Refining an antibody Fv against a ribosomal protein acetyltransferase

The target is the [ribosomal protein bS18]-alanine N-acetyltransferase of an Oscillospiraceae bacterium. The site lies mostly on its strands and neighbouring loops, and mixes hydrophobic and charged side chains.

Target sequence: MIEFVLMEKRHLDGLVKVEEECFNSGYAKNTFEKELENKIAVYFVAEEADEVLGYAGMWNICGSADIMNVGVLKKNRCMGIAQKLLFVIEDYCRRNNVFEINLEVRKSNIPARNLYKKLGYNEIDVRKGYYDGKEDAVIMKKILTGDEK

Starting Fv: VH: DVQLQESGPSLVKPSQTLSLTCSVTGDSITYQAWSWIRKFPGNRLEYMGYVVSEDNTYYNPSLKSRISITRDTSKNQYYLDLNSVTTEDTATYYCANHTLEYWGQGTLVTVSA VL: DIVLTQSPATLSVTPGNSVSLSCRASQSVFAALHWYQQKSHESPRLLIKFASTRMSGIPSRFSGSGSGTDFTLSINSVETEDFGMYFCQQVAEHPMTFGGGTKLEIK

Structure prediction before any mutation:
């Protein structure tokens, strides 16, 4: 049974593995340790039998949440884990006086953009060359007005 | 493209209410949260507050008893009301989205007898 | 309130030289610090968000660094269009606060 829980120290080795597979960055274990101490950061982990399957993190910026990363191991994709992580983040935001959620997504990533639109995000802007000077980002926002859907 | 424009009086007498309008074009006001910021003579910036909806506002505690920020979705506008002004409220007033990525041009309001 | 102290208050520079502007917070703001430019007769323009993320359309000669309490905005090879005011802002907690600014002027 997959559980969605707040990030803890016990998750760090698994999180490094997800980060290495999903992103072309060498996130050091101590980077996640620093995020544990960051009072504006909130990370949720999808886990099963002590295995980290994926994660999503955000920073709460005075009631405006920025999604930092969403990562799911390739073998665990297409199981709705990313969507559930986003639901858990949104539920957390509603319970903690967060009124909007922001994210950036590659312009070419049509599946992710379609998922976010389905979840109620609006495309607000395009930031040219955001990804390594080569690819544009679509900026998406969701206002949390107290609607329950 | 989102654009913001402040409008309102350039001169207000002490003890009166300063009332400003921000007109938003290029997107629905309901897609974001909106802020007011002011810049005093001498280049000091102050974050005044934001509005998300009628039930969700924030006001800087330094202004809490004097400030009101409201919106009108039918006009795609939001407003600043600052009560009981003094000469110390003389500043350039800016509207902006809450993440302060889009700013109006600013309007100078002088509080003088 | 979190106090942001910017230094120097004024920085005179010959175009082509590089400069660094300092912002110090009275308590940790983690990476929740933004940098703005304001030229004469213009509104503030967001340059750098979250200490180091350059906004789209901002020239690569601008960069930000730091975390916690000490932050730096660097401008490599200053151009004449860069002269004006620079402000830092903390967004870690309400009320959001700004530094007093650094004026970048021609030497």
């Amino acid at each position: 049974m997959i559980e969605f829980v707040l990030m803890e120290k016990r998750h760090l080795d698994g999180l490094v593995k997800v980060e290495e597979e999903c992103f072309n960055s060498g996130y050091a274990k101590n980077t996640f340790e620093k995020e544990l101490e960051n009072k504006i950061a909130v990370y949720f982990v999808a886990e099963e039998a002590d295995e980290v399957l994926g994660y999503a993190g955000m920073w709460n910026i005075c009631g405006s949440a920025d999604i930092m990363n969403v990562g799911v191991l390739k073998k665990n994709r297409c199981m709705g884990i990313a969507q559930k992580l986003l639901f858990v983040i949104e539920d957390y935001c509603r319970r903690n006086n967060v009124f909007e959620i922001n994210l950036e997504v590659r312009k070419s990533n049509i599946p992710a953009r379609n998922l976010y639109k389905k979840l109620g995000y609006n495309e607000i802007d395009v930031r040219k060359g955001y990804y390594d000077g080569k690819e544009d980002a679509v900026i998406m926002k969701k206002i949390l007005t107290g609607d329950e859907k | 493209d989102v654009q913001l424009q402040e409008s309102g009086p350039s001169l207000v007498k002490p003890s009166q209410t300063l009332s400003l309008t921000c007109s938003v074009t290029g997107d629905s006001i309901t897609y974001q949260a909106w802020s007011w910021i002011r810049k005093f003579p001498g280049n000091r910036l102050e974050y005044m507050g934001y509005v998300v909806s009628e039930d969700n506002t924030y006001y800087n505690p330094s202004l809490k008893s004097r400030i009101s920020i409201t919106r009108d979705t039918s006009k795609n506008q939001y407003y600043l009301d600052l009560n009981s002004v003094t000469t110390e409220d003389t500043a350039t007033y800016y509207c902006a989205n809450h993440t302060l990525e889009y700013w109006g041009q600013g309007t100078l309001v002088t509080v003088s007898a | 309130d979190i106090v942001l102290t910017q230094s120097p208050a004024t920085l005179s520079v010959t175009p082509g030289n590089s400069v660094s502007l300092s912002c110090r917070a009275s308590q940790s703001v983690f990476a929740a610090l933004h940098w703005y430019q304001q030229k004469s007769h213009e509104s503030p323009r967001l340059l750098i968000k979250f200490a180091s993320t350059r906004m789209s359309g901002i020239p690569s000669r601008f960069s930000g660094s730091g975390s916690g309490t000490d932050f730096t905005l660097s401008i490599n090879s200053v151009e004449t269009e860069d002269f004006g005011m620079y402000f830092c802002q903390q967004v870690a907690e309400h009320p959001m606060t700004f530094g007093g600014g650094t004026k970048l002027e021609i030497k």

Every structure and outcome here comes from a model's prediction, and none from an experiment. Binder residues carry H: or L: for the heavy or light chain, while unprefixed residues are the target's. Numbering is sequential along each chain. Each variant is built on the best design so far, called the reference.

1. Q: Could L:His94Met boost affinity for the target? A: No, it is predicted to reduce binding sharply. In CDR-L3, L:His94 rests against Cys62 and hydrogen-bonds to its backbone. The variant cannot be docked with confidence, possibly because methionine offers bulk without a comparable hydrogen-bonding group.

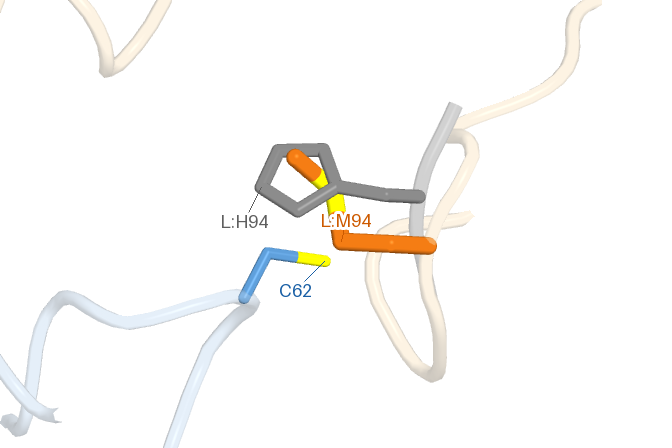
L:His94Met beside Cys62, with the old side chain gray, the new one orange and target residues blue. The close-ups each come from a single predicted structure, whose polar contacts are dashed; the text goes by what most predictions agree on, which may be fewer bonds.

2. Q: What is the expected outcome of H:Ala33Ile? A: Predicted binding improves, and this becomes the reference. The CDR-H1 alanine touches only Phe99, whereas isoleucine also reaches Glu100 and hydrogen-bonds to it through its own backbone. H:Tyr50 and H:His98 leave Phe99, H:Asn56 meets it, and H:His98 bonds to the Cys62 backbone. The larger hydrophobic side chain probably fills the space by Phe99 better.

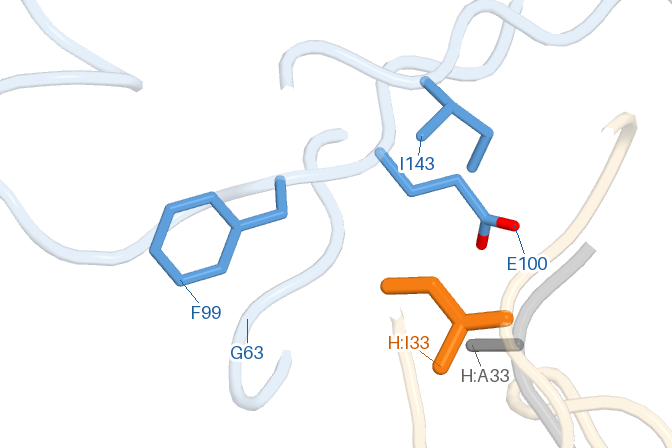
H:Ala33Ile with Gly63, Phe99, Glu100 and Ile143.

3. Q: How is binding affected by H:Thr99Lys? A: Hardly at all in the model, so the reference stands. This CDR-H3 position trades a hydrogen bond to Lys141 for a salt bridge with Asp66, and H:His98 settles against Cys62. Gain and loss may roughly cancel.

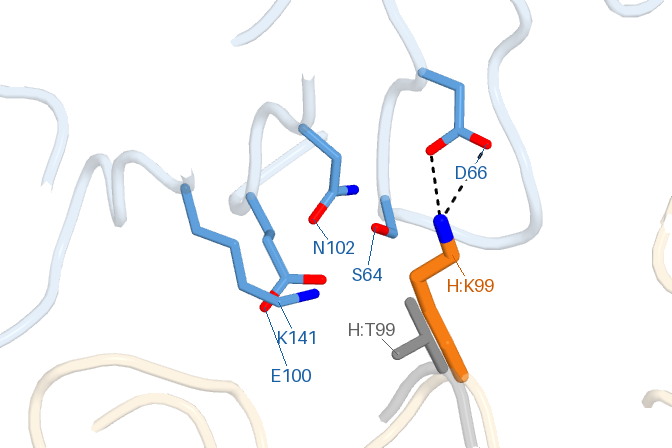
H:Thr99Lys with Asp66, Lys141 and their neighbours.

4. Q: Could H:Tyr31Asn + H:Gln32Tyr + L:Met96Trp strengthen binding? A: No, a large drop is predicted. In the reference, CDR-H1 lays H:Tyr31 on Asn122 and Ile124, and H:Gln32 on Ile124 and Lys141, while L:Met96 in CDR-L3 touches Cys62. No reliable pose emerges for the variant. The new rings may crowd the interface, but the edits cannot be judged separately.

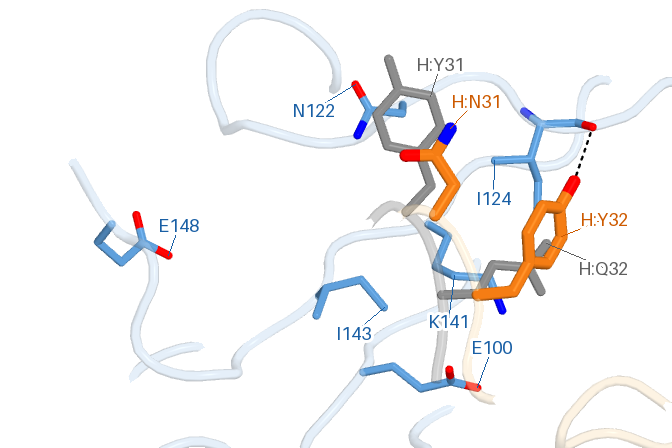
H:Tyr31Asn + H:Gln32Tyr near Asn122, Ile124 and Lys141.

5. Q: Where should H:Glu101Asp + L:Phe30Leu + L:Glu93Asn stand against the reference? A: Far below it in predicted binding. H:Glu101 in CDR-H3 forms a salt bridge with Arg127, L:Phe30 in CDR-L1 lies against Asn38 and Lys39, and L:Glu93 in CDR-L3 only grazes Cys62. The variant has no dependable pose, though a shorter acid or a missing ring could plausibly cost contact.

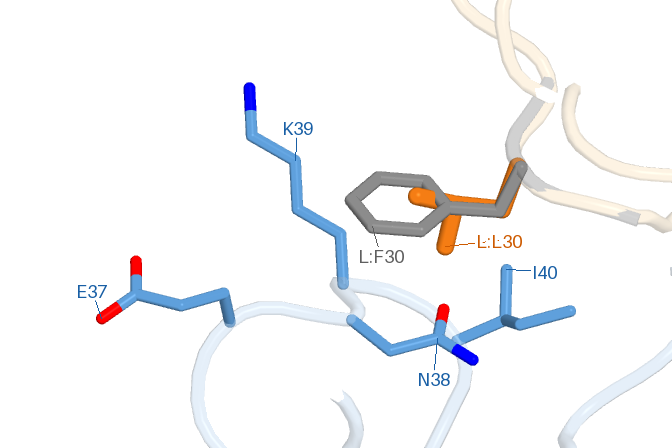
L:Phe30Leu near Asn38 and Lys39, with the variant overlaid on the reference pose.

6. Q: What does H:Tyr31Pro do to binding? A: It weakens predicted binding severely, leaving no confident placement. Proline removes the side chain that covers Asn122 and Ile124. It also restricts the backbone and lacks an amide hydrogen, so it may distort CDR-H1.

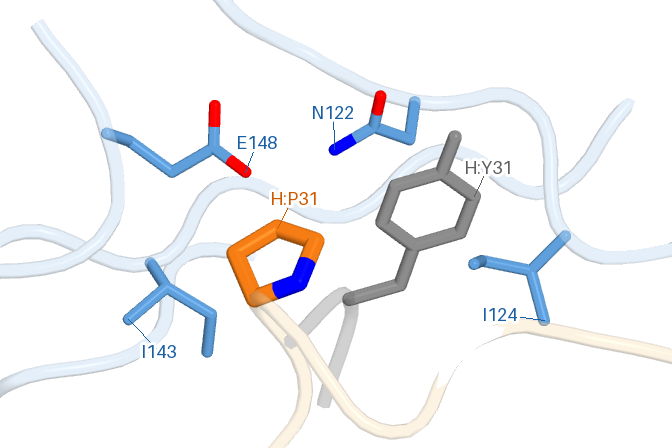
H:Tyr31Pro near Asn122 and Ile124, overlaid on the reference pose.

7. Q: Could L:Phe50Leu raise affinity? A: No, predicted binding stays level, and the reference is unchanged. In CDR-L2, leucine keeps phenylalanine's contacts with Trp59 and Ile61 but no longer touches Asp66, which now pairs with the framework residue L:Lys49. This hydrophobic patch seems content with an aliphatic partner.

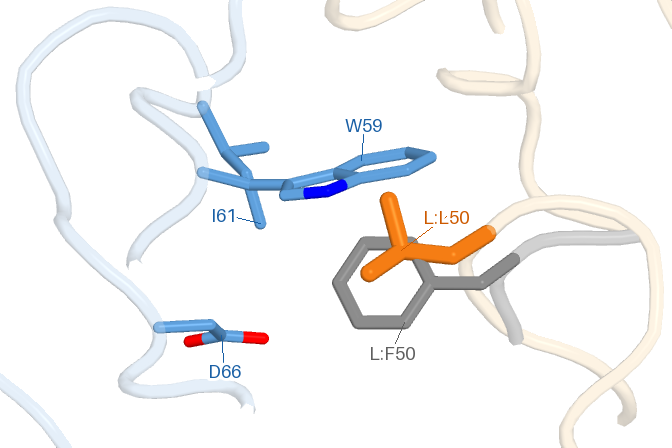
L:Phe50Leu with Trp59, Ile61 and Asp66.

8. Q: How is L:His94Ile expected to compare with the reference? A: Predicted binding is greatly impaired, and the pose becomes uncertain. Like methionine, isoleucine cannot reproduce histidine's hydrogen bond to the Cys62 backbone. Together, these single edits suggest that hydrophobic packing alone is insufficient here.

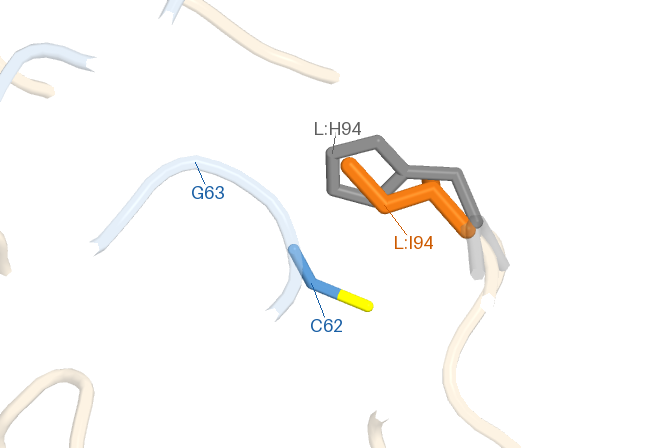
L:His94Ile near Cys62 and Gly63, overlaid on the reference pose.

9. Q: How does binding respond to H:Tyr31Phe + H:Ser53Lys + L:Phe30Tyr? A: Very negatively, by prediction. The edits remove a hydroxyl near Asn122 and Ile124, add one near Asn38 and Lys39, and put a long cation in CDR-H2 where serine just brushes Thr145. Lysine is the most drastic chemical change, but without a trustworthy pose the cause stays open.

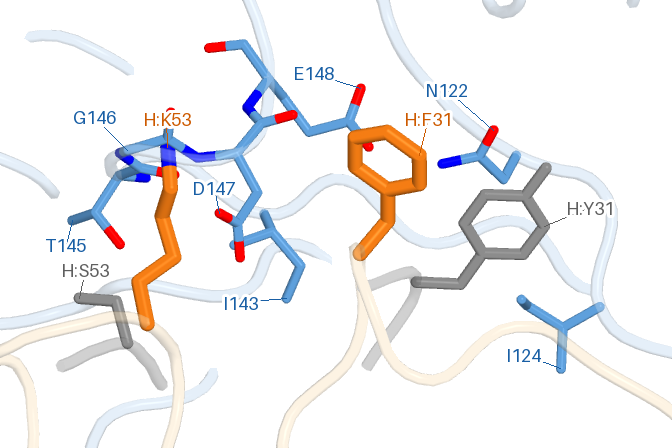
H:Tyr31Phe + H:Ser53Lys near Asn122, Ile124 and Thr145, overlaid on the reference pose.

10. Q: Could H:Asp27His + H:Tyr102Phe + L:Glu93Arg tighten binding? A: No, binding is predicted to fall. H:His27 in CDR-H1 meets Ile124 more fully than aspartate does, H:Glu101 gains a salt bridge with Lys141, and position L:93 still only skims Cys62. However, H:Phe102 in CDR-H3 merely leans on Asp125, where tyrosine makes a hydrogen bond. The missing hydroxyl is a plausible cause, though it is not tested alone.

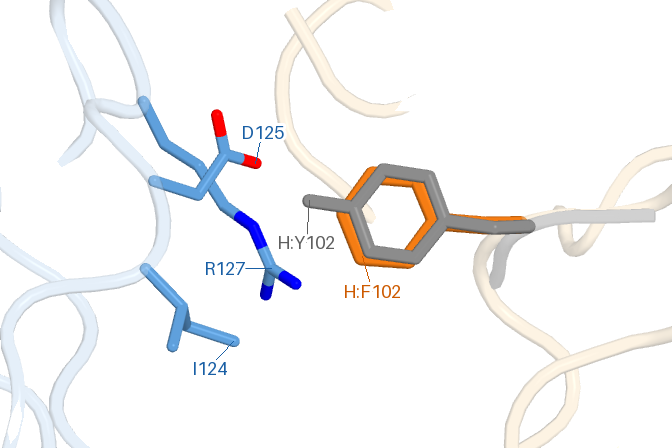
H:Tyr102Phe with Ile124, Asp125 and Arg127.

11. Q: What should we expect from H:Asn56Phe + L:Ser56Arg + L:Val91Leu? A: Weaker predicted binding than the reference. Position H:56 in CDR-H2 still meets Phe99, and L:91 in CDR-L3 still meets Ile61, so extra bulk finds no new partners there. In CDR-L2, L:Arg56 lies against Arg127 and Lys128 but loses serine's hydrogen bond to the Lys128 backbone. That loss and the crowding of positive charges may both contribute.

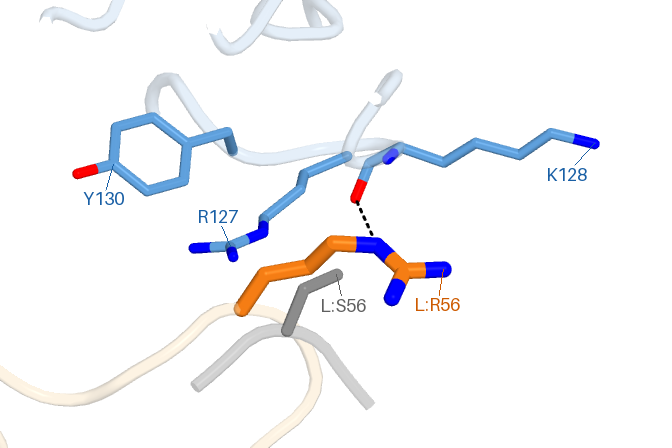
L:Ser56Arg with Arg127, Lys128 and Tyr130.

12. Q: How is binding affected by H:Ser53Thr + H:Asn56Thr + L:Phe30Tyr? A: Positively in the model, making this the new reference. The partners are unchanged: H:Thr53 brushes Thr145, H:Thr56 meets Phe99, and L:Tyr30 covers Asn38 and Lys39. The contacts therefore do not explain the gain, and no single edit earns the credit. L:Phe30Tyr also appears in variant 9, so it is evidently tolerated in different company.

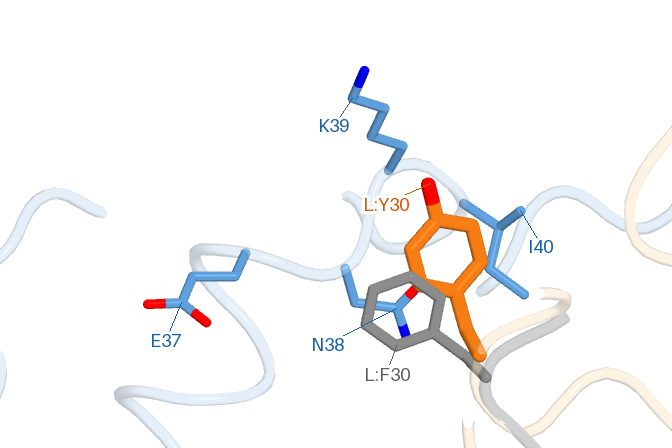
L:Phe30Tyr with Glu37, Asn38, Lys39 and Ile40.

13. Q: Could H:Gln32Arg + H:Tyr102Val + L:Ser56Val boost affinity? A: No, predicted binding falls steeply, and no convincing pose is found. Arginine puts a positive charge where glutamine touches Ile124 and Lys141. The valines remove the hydroxyls that bond to Asp125 and the Lys128 backbone. Any of these changes could be responsible.

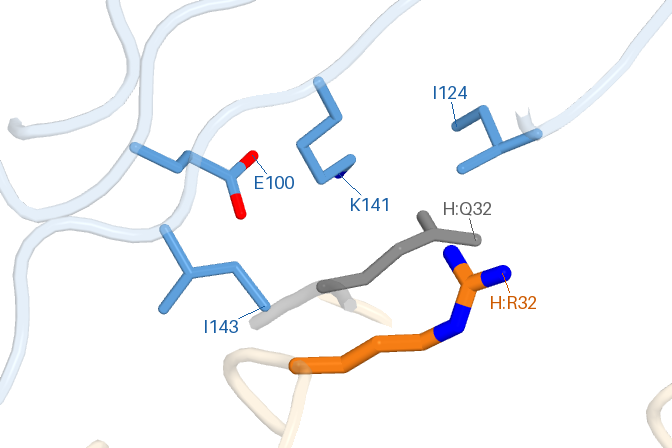
H:Gln32Arg with Glu100, Ile124, Lys141 and Ile143.

14. Q: What is the expected result of H:Tyr31Arg + H:Ile33Ala + H:Glu101Arg? A: Predicted binding is impaired relative to the reference. H:Arg31 keeps Asn122 and swaps Ile124 for a hydrogen bond to the Glu123 backbone. H:Arg101 pairs with Asp125, giving up glutamate's salt bridges to Arg127 and Lys141. H:Ala33 loses Glu100, H:Tyr50 and H:His98 return to Phe99, and H:Gln32 and H:Thr56 lose their contacts. Undoing the helpful edit of variant 2 probably accounts for part of the decline.

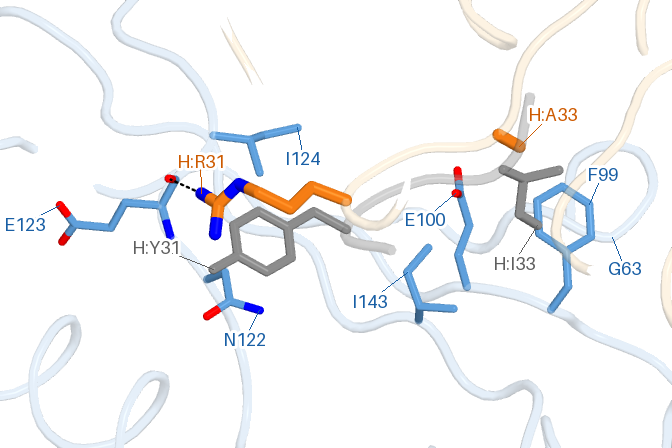
H:Tyr31Arg + H:Ile33Ala with Phe99, Glu100, Asn122, Glu123 and Ile124.

15. Q: What do H:Tyr31Arg + H:Thr99Lys + L:Phe50Leu do to binding? A: They improve predicted binding and are carried forward. H:Arg31 keeps Asn122 but leaves Ile124, H:Lys99 trades Lys141 for a salt bridge with Asp66, and L:Leu50 leaves Asp66 while holding Trp59 and Ile61. H:Tyr50 in CDR-H2 gains Phe99 and a hydrogen bond to the Cys62 backbone. Meanwhile, H:Gln32 loses Ile124, H:Ile33 loses its backbone bond, and H:Tyr102 packs less against Asp125. The lysine and leucine were each neutral on an earlier reference. Leucine may make room for lysine at Asp66, but the gain can only be assigned to the combination.

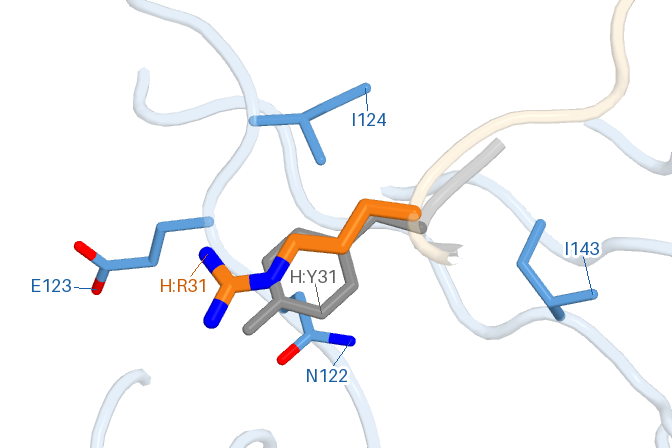
H:Tyr31Arg with Asn122, Glu123, Ile124 and Ile143.

Variant 15 is the best design overall, with a confidently modelled interface and predicted binding far above the start. It carries H:Tyr31Arg + H:Ala33Ile + H:Ser53Thr + H:Asn56Thr + H:Thr99Lys + L:Phe30Tyr + L:Phe50Leu.

Final Fv: VH: DVQLQESGPSLVKPSQTLSLTCSVTGDSITRQIWSWIRKFPGNRLEYMGYVVTEDTTYYNPSLKSRISITRDTSKNQYYLDLNSVTTEDTATYYCANHKLEYWGQGTLVTVSA VL: DIVLTQSPATLSVTPGNSVSLSCRASQSVYAALHWYQQKSHESPRLLIKLASTRMSGIPSRFSGSGSGTDFTLSINSVETEDFGMYFCQQVAEHPMTFGGGTKLEIK

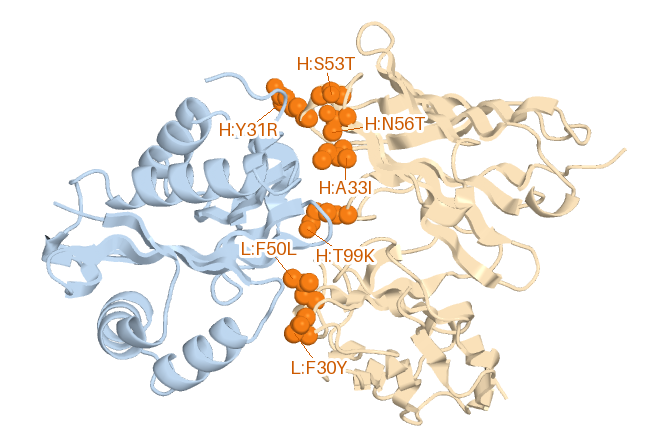
The final complex, with the target pale blue, the binder pale orange and side chains that differ from the start as orange spheres.

So what does this target want? The predictions favor hydrophobic cover on its nonpolar patches. Phe99 takes isoleucine at H:33, supported by H:Tyr50, H:Val52 and H:Thr56. Trp59 and Ile61 take leucine or phenylalanine at L:50, flanked by L:Ala31 and L:Val91. Single edits most clearly support isoleucine over alanine at H:33 and histidine at L:94, which bonds to the Cys62 backbone as H:Tyr50 and H:His98 also do.

With less certainty, the predictions favor a tyrosine hydroxyl at H:102 for Asp125, an aromatic ring at L:30 for Asn38 and Lys39, and small polar residues at H:53 and L:56. Lysine at H:99 for Asp66 and arginine at H:31 by Asn122 suit the final combination, and L:Lys49 pairs with Glu104 throughout from start to finish of the comparison between first and final designs.

The predictions argue against methionine or isoleucine at L:94 and proline at H:31. On the weaker evidence of combined edits, they also discourage replacing H:Glu101, enlarging H:Gln32, and bringing new positive charges up against Arg127, Lys128 or Lys141.